A phenylalanine on a loop, close to an arginine from a neighbouring strand, is the landmark of this site on the molybdopterin synthase sulfur carrier subunit. A 91-residue minibinder covered it and the target's C-terminal tail using helices 1 and 4. All structures here were modelled, and every effect on binding was predicted from those models rather than measured.

Target sequence: MRIEVLYFASLRDASGVEQESVEMPEGDASQLFDQLNARHGFALPRERLRVAVNSEFADWHRPLTDGDEVAFIPPVSGG

Starting binder: GEPISAEKLIEYFKQFLALVNKMAAHALGYTTEELRRLLRELERARTLDEIEEILEKYREYLKRNKLEELLEFVEEFMEEFREYREAIERQ

Predicted complex (target, then binder):
């Protein structure tokens, strides 16, 4: 499935982009983040982040669907 | 690490508050006229003073509309904004 990922603050700096279209198998936001963390090297645990799906705060284990927009929201203190 | 620049802090908070605006509209079911005005103010903002003022306007808006989770979220970022602003001003 295809997910639109929004990166903020230190995550945007680490990934180098504000937004990315990502292909993944069926899964949830936690599996998506693990994949992207491995790819980009964010070095932040999920416990430090909030996640929003389609403009609503979401549980990390809520199943994603094709075309979902996922925002990973770190603390601004990324320095 | 080096202190964040004023330009970078403004950039981060513009991106952050644009998301808050979108989430508030989603929670309310539509983009209110006040949210549209706040977004326009945000897009025009160029100084730390302007960002801080707009942060307060979003906090008051979220409180009036009882968007509690977003309110808590914004209040955490207001504390961070002030800390980073102080660091910049000590340069």
């Amino acid at each position: 499935m295809r997910i639109e990922v929004l990166y903020f603050a230190s995550l945007r700096d680490a990934s180098g982009v504000e937004q990315e279209s990502v292909e993944m198998p069926e899964g949830d936001a936690s599996q998506l983040f693990d994949q992207l963390n491995a790819r980009h090297g964010f070095a932040l645990p999920r416990e430090r982040l909030r996640v929003a799906v389609n403009s609503e705060f979401a549980d990390w284990h809520r199943p994603l669907t094709d075309g979902d927009e996922v925002a990973f929201i770190p603390p601004v203190s990324g320095g | 690490g080096e202190p964040i620049s004023a330009e970078k802090l403004i950039e981060y908070f513009k991106q952050f508050l644009a998301l808050v605006n979108k989430m508030a509209a989603h929670a309310l079911g539509y983009t209110t006229e006040e949210l549209r005005r706040l977004l326009r103010e945000l897009e025009r903002a160029r100084t730390l003073d302007e960002i801080e003022e707009i942060l307060e306007k979003y906090r008051e808006y979220l409180k009036r509309n009882k968007l509690e989770e977003l309110l808590e979220f914004v209040e955490e970022f207001m504390e961070e904004f002030r800390e980073y602003r102080e660091a910049i001003e000590r340069q």

Mutations always refer to the binder. Each step was built on and compared with the incumbent, the best design so far, and its mutations were carried forward only where stated.

Step 1 examined Q15→L + E69→D + F73→L. Predicted binding was greatly diminished. Binder position 15 lost its hydrogen bond to the target's Y7 backbone and its packing against R12, while L73 kept target F57 and I73 but no longer reached R50. Binder D69 still touched target F57. No single mutation could be blamed.

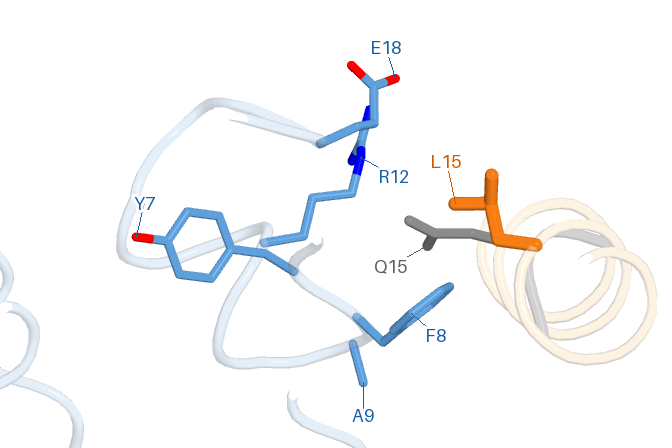
Q15→L, with the old side chain gray, the new one orange, and target Y7, F8 and R12 blue. In every panel, a dashed line is a polar contact in that particular model; the text goes by what most predictions agree on, which may be fewer bonds.

In step 2, relative to the incumbent, E69→L weakened the predicted association. Both side chains lay against target F57 from helix 4, so the contacts did not explain the loss. Having an aromatic neighbour was not enough to make leucine preferable.

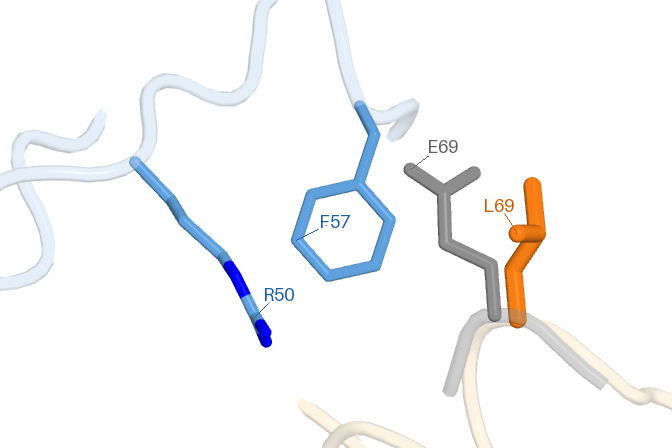
E69→L beside target R50 and F57.

With Q15→W in step 3, the binder was predicted to hold the target about as firmly. Tryptophan kept target F8 but gave up R12 and the Y7 backbone hydrogen bond. Either these were dispensable, or new contacts from binder Y12 to target P74 and P75 compensated.

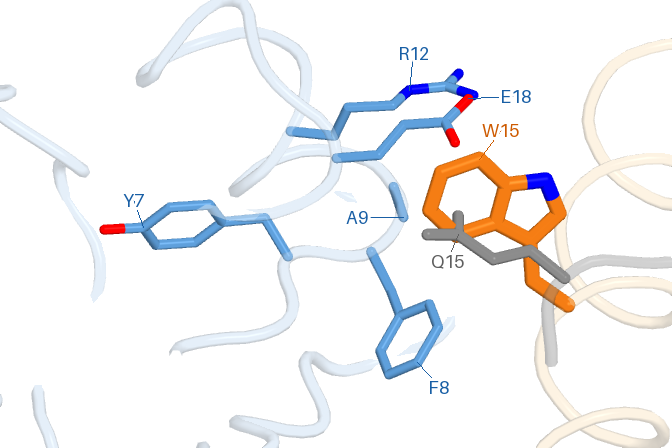
Q15→W near target Y7, F8 and R12.

Step 4 examined E76→L. Modelled binding was essentially unaffected. The glutamate on helix 4 had formed a salt bridge with target R50, whereas leucine found no lasting partner. That ion pair probably contributed little, as is common when water competes for both charges.

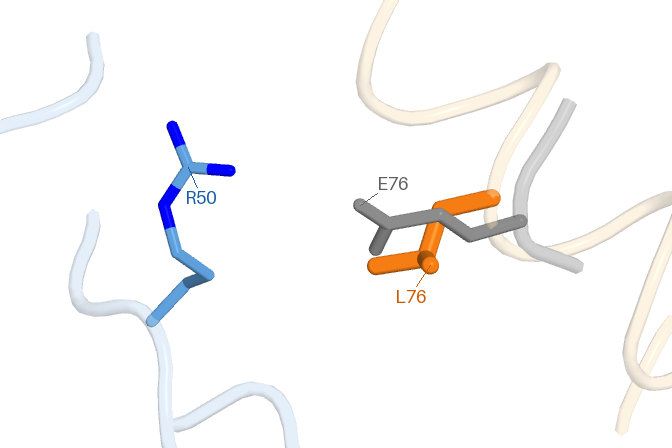
E76→L and target R50.

In step 5, L19→F + H26→D + E69→F weakened the computed association relative to the incumbent. On helix 1, F19 reached the target's strand residues A52 and A71 and kept I73, but left F8. Binder D26 hydrogen-bonded to target S55 while losing E56, perhaps through repulsion between the acids. Binder F69 lay on target F57, which lost contact with binder L70. These effects could not be separated.

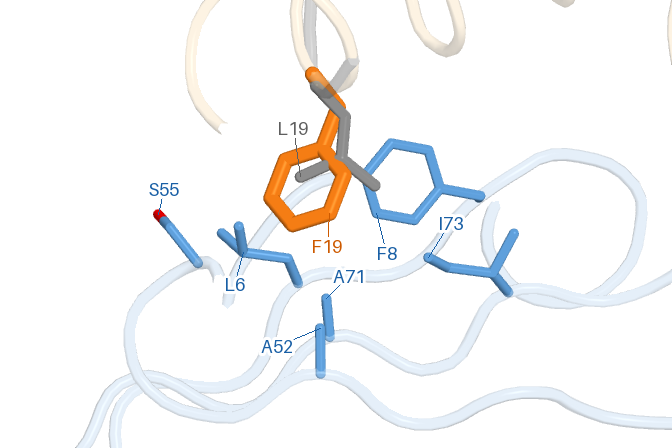
L19→F among target F8, A52, A71 and I73.

With M23→N in step 6, the binder was expected to hold the target far less firmly. Methionine had stretched from helix 1 across the target's S55, E56 and F57 loop, which the shorter, polar asparagine only grazed. This single mutation suggested that the loop needed a side chain with reach and nonpolar surface.

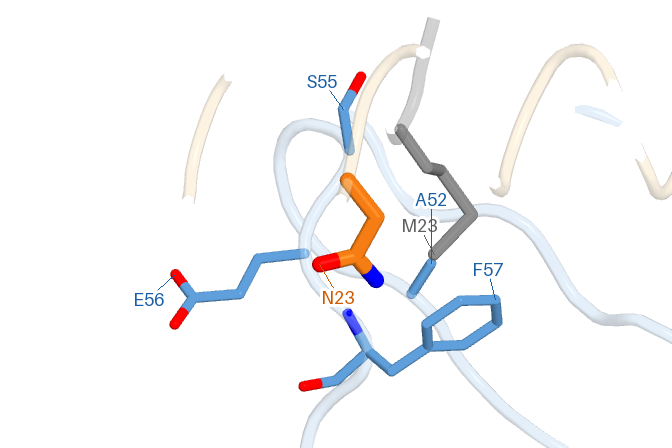
M23→N facing target S55, E56 and F57.

Step 7 examined E11→W + H26→D + F73→D. Predicted binding was sharply diminished. The binder could not be placed reliably, so its new contacts were unknown. Removing E11's salt bridge to target R12, putting an acid near target E56, and swapping the ring on target F57 and I73 for a charge were all plausible causes.

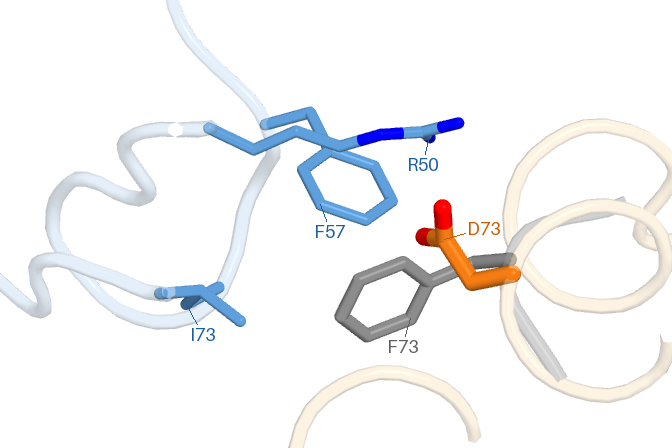
F73→D laid onto the earlier design's pose, with target R50, F57 and I73.

In step 8, Q15→E + H26→R + A27→Q did not appreciably alter the predicted association. Binder E15 kept target F8, paired with R12 and bonded to the backbone of A9 instead of Y7. Binder R26 formed a salt bridge with target E56 and a hydrogen bond to the N54 backbone, while position 27 stayed off the interface. The charges were complementary, yet brought no net gain.

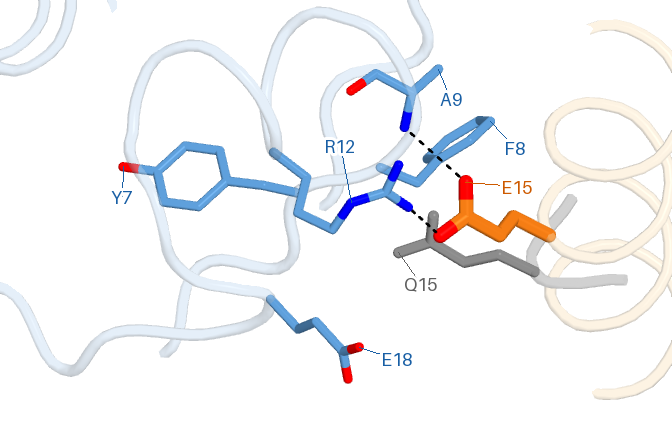
Q15→E beside target F8, A9 and R12.

With F13→K in step 9, the modelled binder held the target less firmly. Both residues rested against V76 in the target's tail, so no lost contact accounted for it. Placing a charge beside that nonpolar valine may have been the cost.

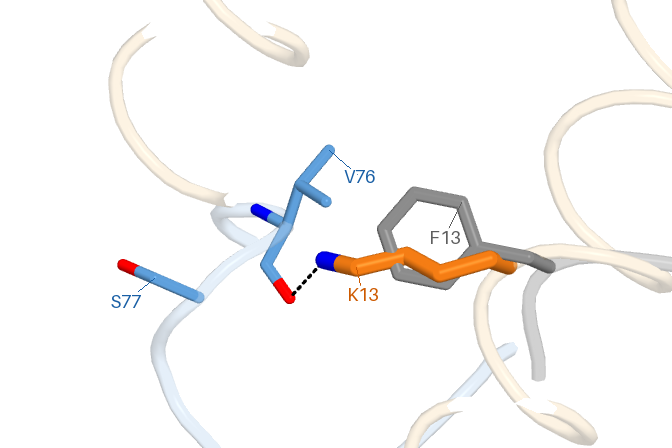
F13→K near target V76 and S77.

Step 10 examined E80→L. Computed binding was diminished. From helix 4, glutamate had both packed against target V76 and hydrogen-bonded to its backbone. Leucine hardly reached the valine and had no polar group to offer, which pointed to the backbone bond as useful.

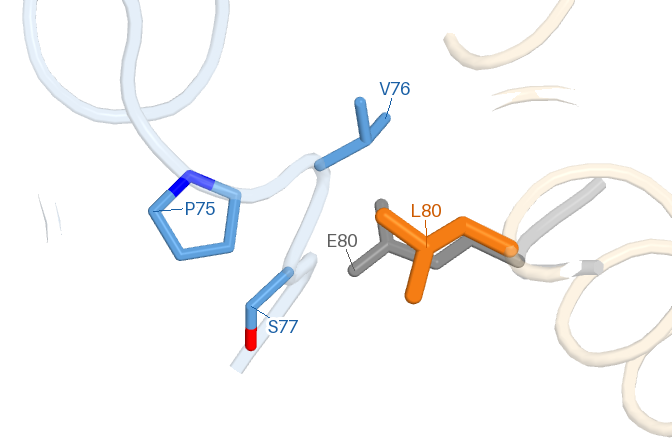
E80→L alongside target P75, V76 and S77.

In step 11, relative to the incumbent, E11→K + Y12→G + F13→L weakened the predicted association. The charge reversal removed the salt bridge with target R12, glycine gave up the tyrosine's packing on target A9 and hydrogen bond to D13, and binder L13 fell away from target V76. Glycine may also have destabilized helix 1, but each mutation's share was unknown.

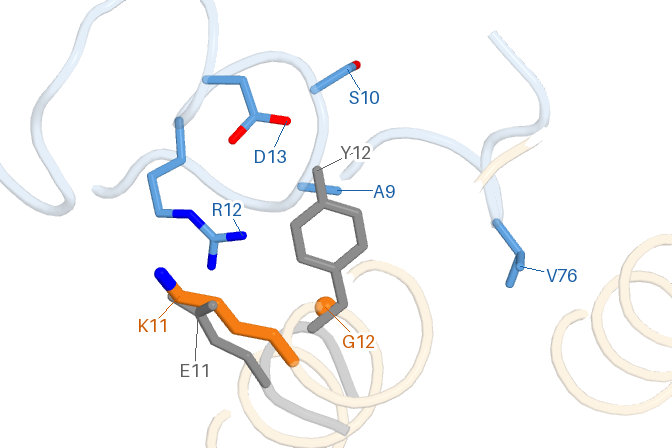
Y12→G and E11→K opposite target A9, R12 and D13.

With Y84→E in step 12, the binder was predicted to hold the target more firmly, and this variant became the incumbent. Tyrosine on helix 4 had touched target V76 and S77. Glutamate kept only S77, while binder F77 gained contact with target I73. Removing the bulky ring may have let the helix settle better against the target.

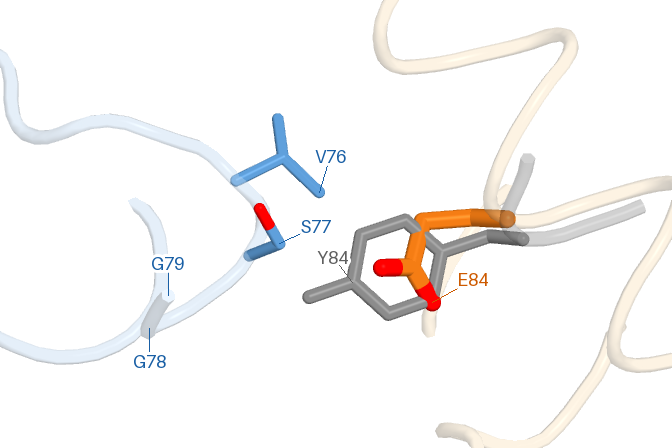
Y84→E by target V76, S77 and G78.

Step 13 examined H26→Y + F73→W + E84→T. Modelled binding was greatly diminished. Binder Y26 still touched target S55 and E56 but lacked the histidine's hydrogen bond to E56, and position 84 shifted from target S77 to V76. Binder W73 kept the phenylalanine's partners, though hydrogen bonds from Y12 and Q15 on helix 1 disappeared. The larger rings might have nudged the whole binder, but neither was tested alone.

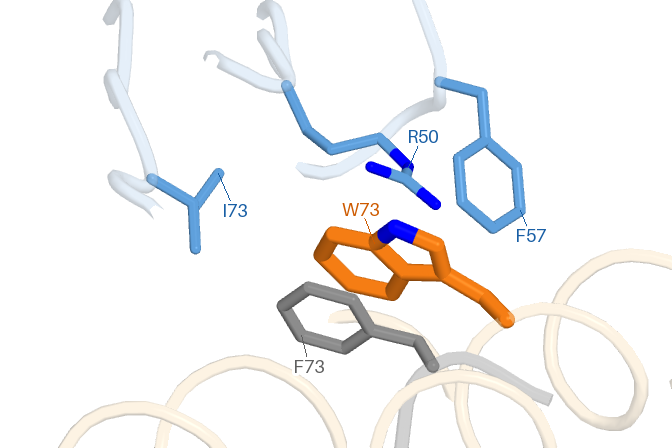
F73→W against target R50, F57 and I73.

In step 14, E80→Y markedly weakened the expected association relative to the incumbent. Tyrosine still leaned on target V76 but lost its backbone hydrogen bond and the contact with P75. Leucine had lost the same bond, strengthening the inference that this position needed a well-placed acceptor more than bulk.

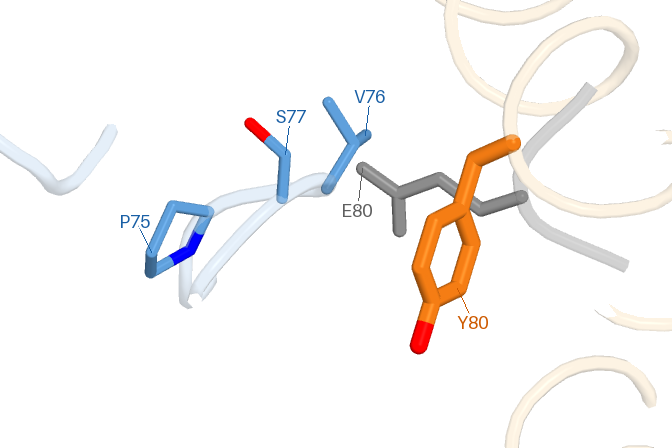
E80→Y next to target P75, V76 and S77.

With K22→D in step 15, the binder held the target less firmly in the prediction. Lysine on helix 1 had paired with the target's E69, whereas aspartate only brushed target S55. Replacing a complementary charge with a like one was the likely cause, although binder Y12 and Q15 also rearranged their contacts.

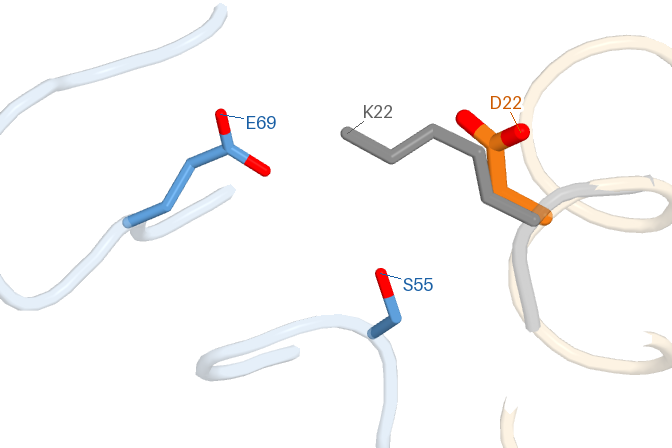
K22→D with target S55 and E69.

Step 16 examined F16→I. Predicted binding was greatly enhanced, and the mutation joined the incumbent. Phenylalanine on helix 1 had contacted target F8, A9, I73 and V76, while isoleucine merely skimmed V76. Binder Y12 gained target V76, Q15 moved its hydrogen bond from the backbone of target Y7 to A9, and E11 lost its salt bridge with target R12. The contacts alone did not explain so large a gain; possibly the ring had crowded the interface.

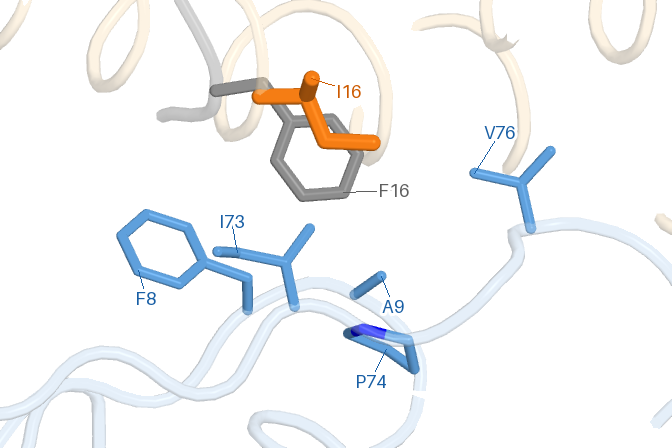
F16→I amid target F8, A9, I73 and V76.

In step 17, F13→S + L19→F + F77→M strengthened the computed association, and all three were carried forward. Binder F19 kept the leucine's partners, target F8 and I73, and added L6, A52 and A71. Binder S13 scarcely met target V76, and M77 kept that valine while releasing target I73 and P75. Meanwhile binder I4, L9 and Y12 made new contacts along the tail. The ring's wider nonpolar coverage may have helped, but it was not isolated, and the same mutation had been part of a losing combination in step 5, where it missed target F8.

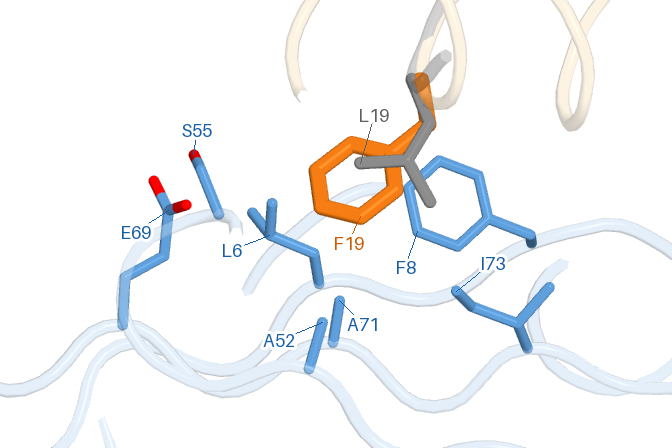
L19→F over target L6, F8, A52, A71 and I73.

With K22→R in step 18, the binder was expected to hold the target about as firmly. Arginine preserved the salt bridge with target E69. Together with the aspartate result, this suggested that positive charge mattered more than which residue supplied it.

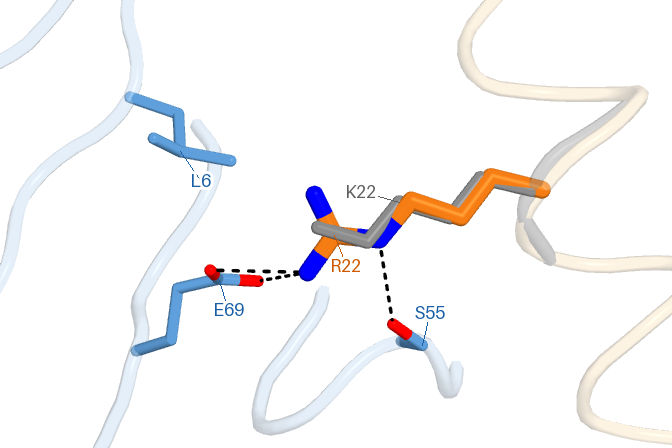
K22→R near target L6, S55 and E69.

Step 19 examined L9→V + Y12→M + F19→M. Predicted binding was diminished. Binder V9 almost lost target V76. Binder M12 retained target A9 and V76 but shed S10, G78 and the hydrogen bond to D13, while M19 covered only target F8 and A71. Packing thinned at all three positions, so any of them could have contributed.

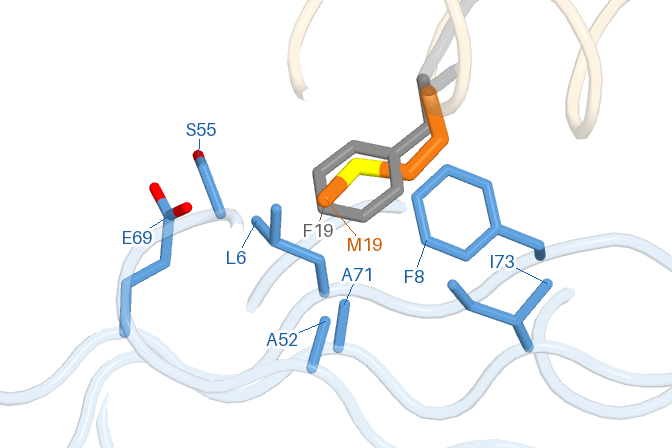
F19→M with target L6, F8, A52, A71 and I73.

The best design overall came from step 17 and carried F13→S + F16→I + L19→F + F77→M + Y84→E. Its predicted binding was far better than the starting binder's, and its interface was modelled with confidence.

Final binder: GEPISAEKLIEYSKQILAFVNKMAAHALGYTTEELRRLLRELERARTLDEIEEILEKYREYLKRNKLEELLEFVEEMMEEFREEREAIERQ

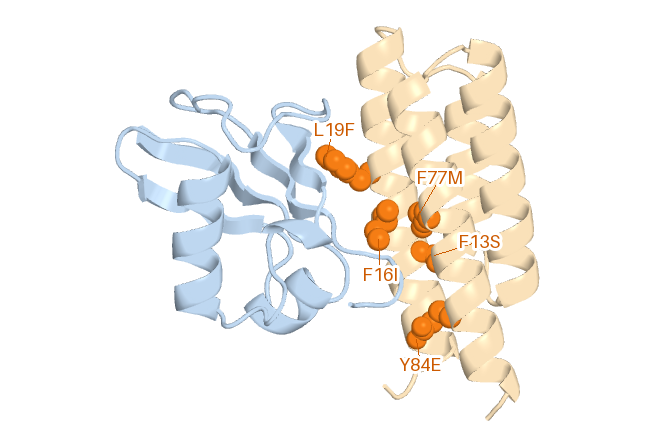
The final complex, with the target pale blue, the binder pale orange, and side chains differing from the start as orange spheres.

For this target, the predictions favored a nonpolar centre: binder M23 across the target's S55 to F57 loop, F19 over the patch around target F8 and A71, and F73 against target R50, F57 and I73. The case for both phenylalanines rested on combined mutations. Bigger was not always better, since isoleucine beat phenylalanine at binder position 16 and glutamate beat tyrosine at 84.

Around that centre, they favored binder E80 bonding to the target's V76 backbone, a positive residue at 22 facing target E69 and, less certainly, Y12 spanning target D13 and the tail. Binder positions 15 and 76 tolerated change. They disfavored a short polar residue at 23, leucine or tyrosine at 80, an acid at 22, lysine at 13 and leucine at the binder's own position 69.